The starting design was a 72-residue helical minibinder against the RCK C-terminal domain of CE0595, an uncharacterized transporter from Corynebacterium efficiens. All structures and outcomes here were computed by a prediction model, not measured, and real binding may differ.

Target sequence: LGGECDTKIEDTELVYSRFTVSNPDIVGRTVAELDPVANGFMIARIRQGDTEIVPHRDTVLNYSDRVRVVAAPGRMGEVRRFLGD

Starting binder: SKEERAAADFILTLSLSDLKELAKGVDVSDSSEVSKRAESVFASNGVKLTSSAAKKWAIDNLRVQLIMAVNS

A model of the two together, with the target as the first chain:
Amino acid sequence: LGGECDTKIEDTELVYSRFTVSNPDIVGRTVAELDPVANGFMIARIRQGDTEIVPHRDTVLNYSDRVRVVAAPGRMGEVRRFLGD
Amino acid sequence: SKEERAAADFILTLSLSDLKELAKGVDVSDSSEVSKRAESVFASNGVKLTSSAAKKWAIDNLRVQLIMAVNS
Repeated sequence: LGGECDTKIEDTELVYSRFTVSNPDIVGRTVAELDPVANGFMIARIRQGDTEIVPHRDTVLNYSDRVRVVAAPGRMGEVRRFLGD
Repeated sequence: SKEERAAADFILTLSLSDLKELAKGVDVSDSSEVSKRAESVFASNGVKLTSSAAKKWAIDNLRVQLIMAVNS
């Protein structure tokens, strides 16, 4: 991993990175409601406290959930702003 | 695209145990083998990927899921 983001996935244009969900505008939305295809990312895993799950379309994002996100490297800044900070 | 959305929707139905089962017998360090399995999984589940760009995107994203499931 180059820092917390930018781990290249072999033979792809994709990297993965970890973010904390903290944007109040997306807290309470489901994974499907985030419209990941239109926003250029996929959430690969969600950690909720001590439990890590594979997201389902109906999984609700909670404040301080930790997400592992897959996207093109040029998209990660926008994805980080979308989910948090 | 419509094909990317269908692929994403399918991926988002898979549990961890589903992903581990789908990755059985695959050497996840062999990216060709993992890609071939991912393509086969989409085909077996009726996800049509006719655009080369949509196919690559969908396969790459499912590959990530399979690799992570084996390593988890």

Binder helices 1 and 4 made most of the interface. Their A8, I11, L12, W57 and N61 gathered around M42 on a target strand, while binder R5 formed a salt bridge with target D35. Further along helix 4, V64 lay against target I9 and V70, and binder Q65 and M68 met target A44 and R45. From helix 2, L16 and L19 rested on target V54.

## Variant 1: E4K, I11L, V47I, M68E

With these four mutations, the binder was predicted to bind far worse, and the starting design remained the current lead. No reliable pose emerged, so only the old contacts offered clues. Binder I11 had touched target M42, and binder M68 had covered target A44, R45 and R68, while binder E4 and V47 had little or no contact. Putting a carboxylate against the small, nonpolar target A44 was plausibly costly, but no mutation was tested alone.

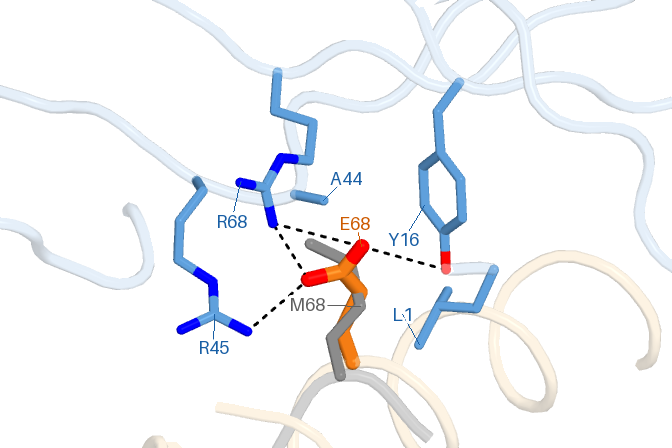
Binder M68E near target Y16, A44, R45 and R68, with the old side chain gray, the new one orange and target residues blue. The close-ups each come from a single predicted structure, whose polar contacts are dashed; the text goes by what most predictions agree on, which may be fewer bonds.

## Variant 2: R5V, K56Y

For R5V with K56Y, predicted binding went sharply downward, and neither was kept. Again the binder could not be placed with confidence. Valine cannot replace the salt bridge from binder R5 to target D35, so helix 1 may have lost an anchor. Binder K56 had only grazed target D11 and T12, though a bulky tyrosine there could also have contributed.

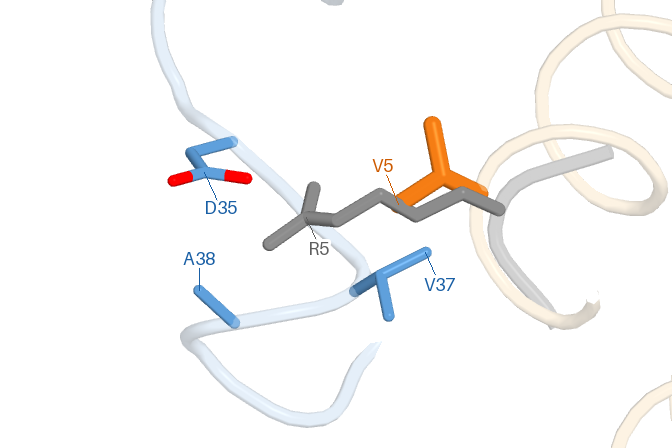
Binder R5V beside target D35, V37 and A38.

## Variant 3: N61H, M68F, S72D

Much tighter binding was computed for this trio, which became the current lead. Binder N61 had touched only target M42, whereas histidine also reached L14 and V70. Binder F68 kept methionine's contacts with target A44 and R68, gave up R45 and added Y16 and V70. At the binder's C-terminus, where serine had no stable partner, D72 formed salt bridges with target R45 and R68, albeit close to the like-charged E52.

The rings probably covered the nonpolar face of the target's sheet more fully, while aspartate complemented the arginines beside it. The gain belonged to the set, and came despite a lost hydrogen bond from binder R63 to the target E10 backbone.

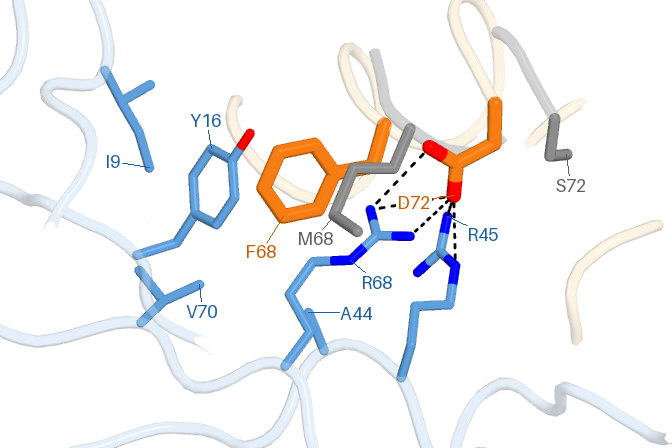
Binder M68F and S72D with target Y16, A44, R45, R68 and V70.

## Variant 4: E33S, L49F, R63K, F68E

Once these mutations were made, the binder was expected to bind far worse, so the current lead stood. Binder positions 33 and 49 had no lasting target contact before or after, and R63K traded a hydrogen bond to the target D11 backbone for contact with T12.

Binder E68 hydrogen-bonded to target Y16 and formed a salt bridge with R68, but lost phenylalanine's contacts with target A44 and V70. Binder D72 also lost its bridge to target R68. The new polar bonds likely failed to repay the cost of desolvating glutamate and uncovering nonpolar surface.

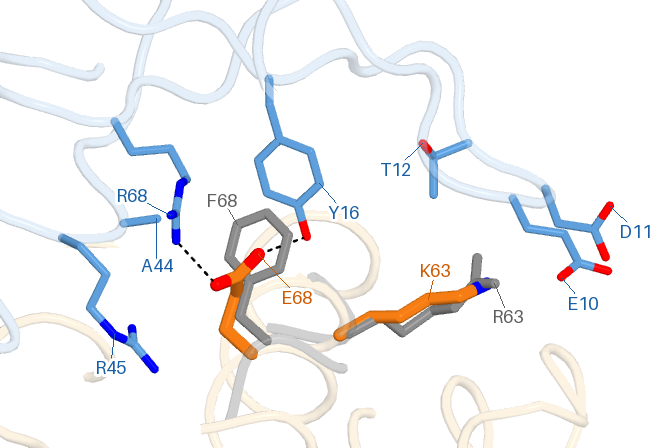
Binder F68E and R63K with target D11, T12, Y16, A44 and R68.

## Variant 5: L16E, H61N, F68E

The predicted direction for this combination was steeply downward, and it was dropped. Binder E16 still lay on target V54, as leucine had. Binder N61 kept target M42 but lost L14 and V70, and binder E68 again exchanged target A44 and V70 for polar bonds to Y16 and R68. As the mutation shared with variant 4, F68E was the main suspect.

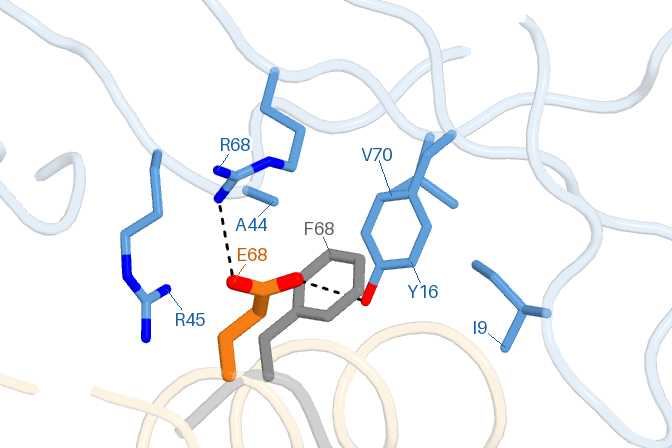
Binder F68E among target Y16, A44, R45, R68 and V70.

## Variant 6: L16E, R63I

The computation gave slightly tighter binding for L16E with R63I, and both were carried forward. Binder position 16 stayed against target V54, presumably through glutamate's methylene groups. Binder I63 gave up arginine's hydrogen bond to the target D11 backbone and settled against T12, while binder D60 gained a hydrogen bond to the target E13 backbone. A closer fit along this loop may explain the small gain. The result also made L16E an unlikely cause of the previous drop.

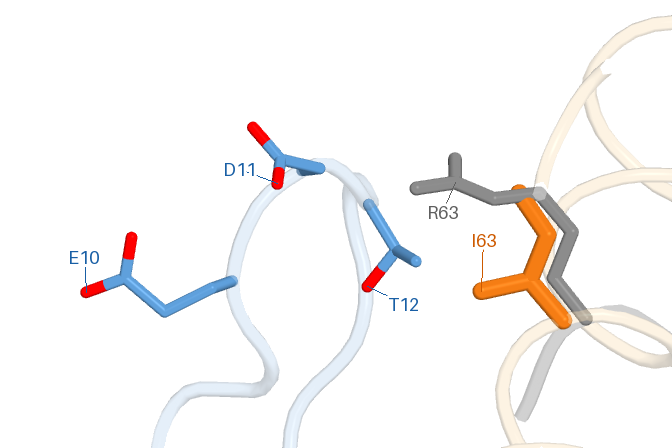
Binder R63I beside target E10, D11 and T12.

## Variant 7: E4R, H61N, I63R, F68M

With these changes in place, the binder was predicted to bind far worse, and the current lead was retained. Binder position 4 only brushed target V37 either way. The other three mutations restored starting residues on helix 4: N61 scarcely reached target L14, M42 and V70, binder R63 bonded to the target E10 and D11 backbone, and binder M68 touched target Y16, A44 and R45 but not R68 or V70.

Thinner coverage of the sheet was a reasonable explanation. Binder D72 was still present and evidently could not offset these changes.

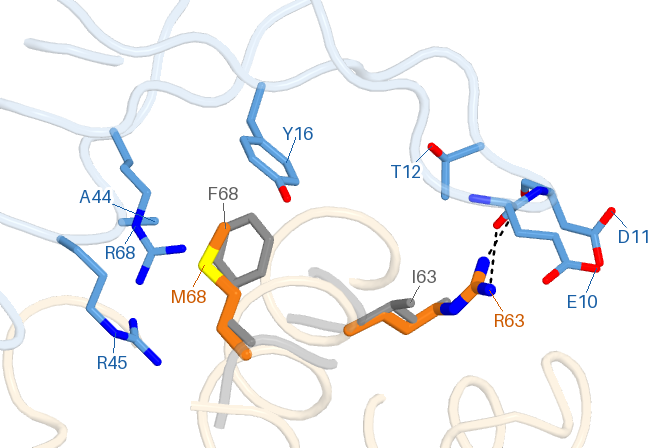
Binder F68M and I63R with target E10, D11, Y16, A44 and R45.

## Variant 8: E3Q, E4R, S17K, V41I

Modelled binding moved upward with these four mutations, making this the current lead. The contacts did not explain why. Binder positions 3, 17 and 41 had no consistent target partner, and binder R4 skimmed target V37 just as glutamate had. Three of the mutations made the binder more positive, which might suit a somewhat acidic target, but that is conjecture.

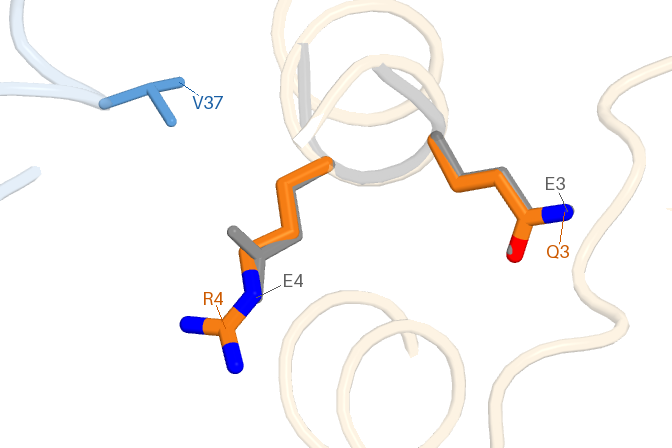
Binder E4R and E3Q with target V37.

## Variant 9: T13S, H61N

Essentially unaltered binding was computed for T13S with H61N, and the pair was not adopted. Binder S13 made a faint new contact with target H56, binder N61 largely withdrew from target L14, M42 and V70, and a salt bridge from binder D9 to target R57 disappeared. Histidine's extra packing thus seemed dispensable in this background, pointing to position 68 as the likelier driver in variants 3 and 7.

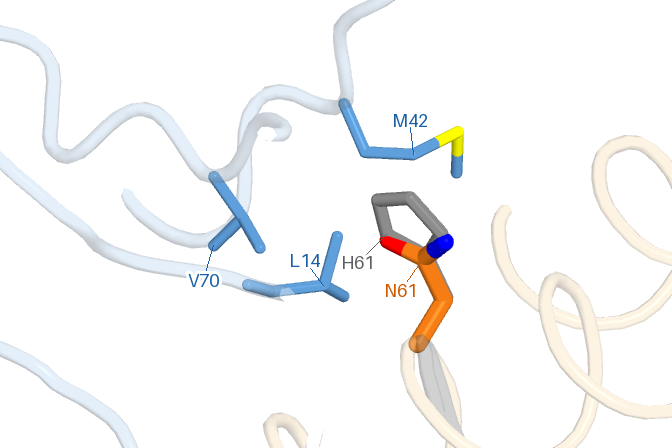
Binder H61N facing target L14, M42 and V70.

## Variant 10: T13S, K17S, H61N

When K17S joined those same two mutations, the binder was expected to bind about as well as the current lead, which stayed in place. Binder positions 13 and 17 held no stable contacts, and N61 kept only target L14 of histidine's partners. This supported the tolerance at binder position 61 and suggested that K17 alone had not produced the gain in variant 8.

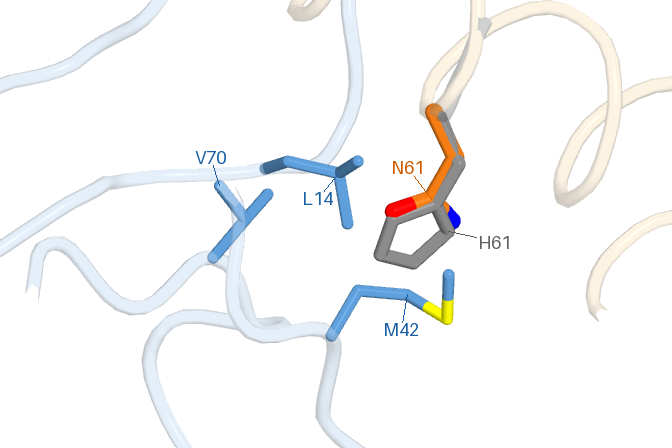
Binder H61N with target L14, M42 and V70.

## Variant 11: R4E, S31Y

For R4E with S31Y, predicted binding edged downward, and neither was kept. Binder Y31 touched target T12 as well as serine's partner D11, and binder I67 picked up target E10, yet the added contact brought no net benefit. Binder position 4 remained at the fringe of target V37. Its reversal to a negative charge fitted the electrostatic conjecture, although the tyrosine could equally have been responsible.

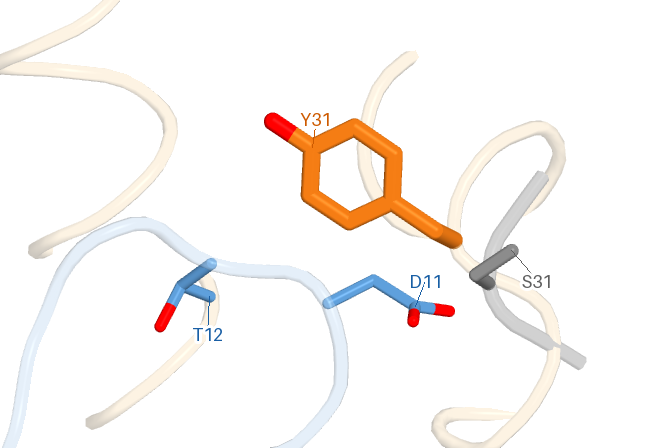
Binder S31Y next to target D11 and T12.

## Variant 12: D60Q, H61Y

Binding was computed to be about the same for D60Q with H61Y, leaving the current lead unchanged. Binder Q60 preserved aspartate's contacts with target T12 and L14 and its hydrogen bond to the E13 backbone, so the charge appeared unnecessary. Binder Y61 covered target L14, M42 and V70 as histidine had.

Elsewhere, binder A8, I11 and L12 came off target M42, while binder V64 moved onto it and binder K56 formed a salt bridge with target E13. These shifts may have roughly cancelled.

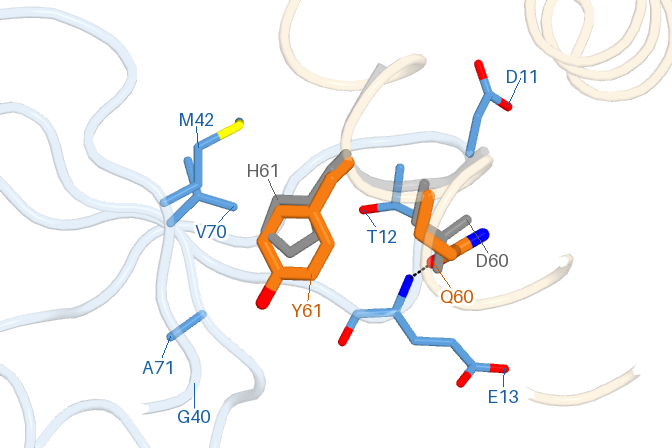
Binder H61Y and D60Q with target T12, E13, M42 and V70.

## Variant 13: A8K, S15V, E16L, Q65W

Given these mutations, the binder was predicted to bind far worse, and the variant was discarded. Its pose was too uncertain to interpret. Previously, binder A8 had sat against target M42, and binder Q65 had touched target A44 and hydrogen-bonded to R45. A long, charged lysine or a bulky tryptophan could have crowded those sites. Binder S15V and E16L, both near target V54, looked milder, especially since leucine had been accommodated there before.

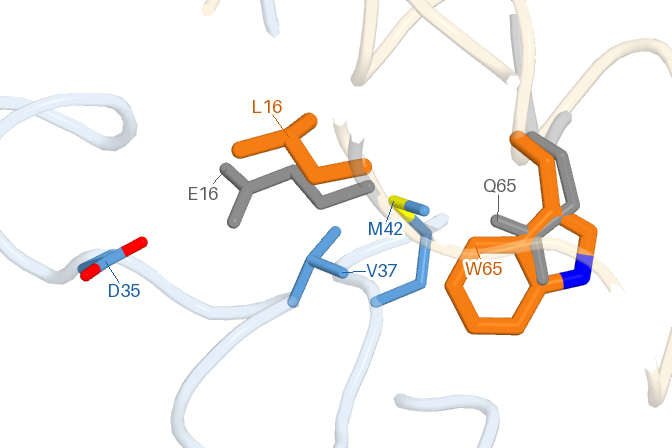
Binder Q65W and E16L, with the old binder laid onto the new pose and target D35, V37 and M42 drawn.

## Variant 14: L12Y, W57F, F68Q, D72Q

The modelled direction for this set was strongly downward, and it was not carried forward. Binder Y12 retained most of leucine's contacts, added target P36 and P55, and hydrogen-bonded to the I43 backbone. Binder F57 kept tryptophan's partners, target V37 and M42.

The clearer losses were near the binder's C-terminus. Its Q68 hydrogen-bonded to target R45 and R68 but left Y16 and A44, and neutral binder Q72 lost the salt bridges to those arginines. These probably outweighed the new contacts, although binder L19 also left target V54, so the larger Y12 may have disturbed the fit.

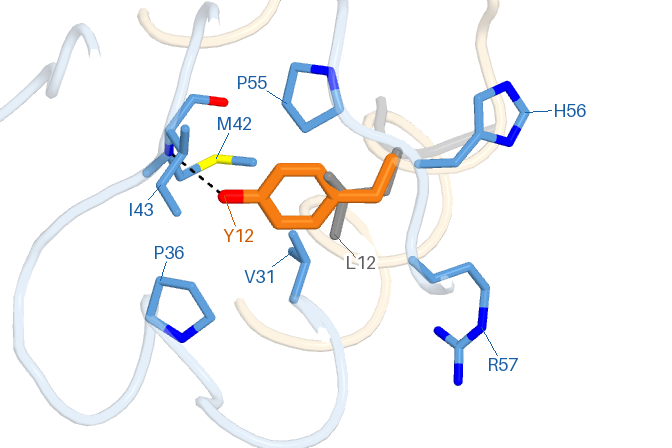
Binder L12Y among target V31, P36, M42, I43, P55 and R57.

## The resulting design

The best design was variant 8, predicted to bind far better than the start and modelled with a confident interface. It carried E3Q, E4R, L16E, S17K, V41I, N61H, R63I, M68F and S72D.

Final binder: SKQRRAAADFILTLSEKDLKELAKGVDVSDSSEVSKRAESIFASNGVKLTSSAAKKWAIDHLIVQLIFAVND

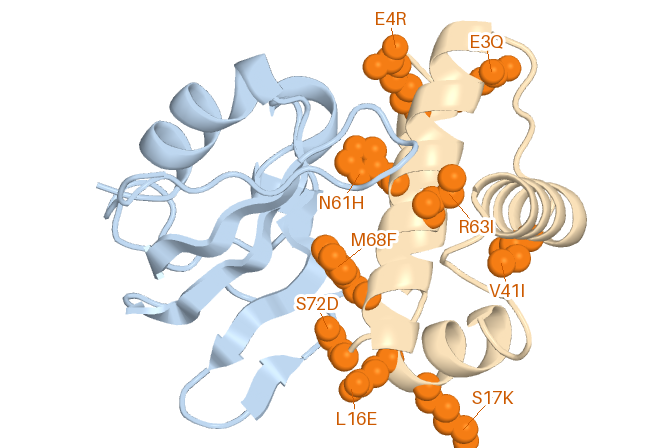
The whole final complex, with the target pale blue, the binder pale orange and side chains that differ from the start as orange spheres.

The predictions favored nonpolar coverage of the target's sheet, with complementary charges around it. The strongest case was for phenylalanine at binder position 68, over target Y16 and A44. Every variant that introduced glutamate, glutamine or methionine there fared far worse, though always alongside other mutations. The rest of the core used a small A8 and hydrophobic I11, L12 and W57 on the binder to surround target M42, with binder V64 against target I9 and V70.

At the rim, the favored designs paired binder R5 with target D35, binder D72 with target R45 and R68, and binder Q65 with target R45. Binder position 61 tolerated histidine, asparagine or tyrosine, and position 60 took aspartate or glutamine. The predictions argued against removing the charges at binder positions 5 and 72, putting bulky residues at 8 and 65, or trading the ring at 68 for hydrogen bonds.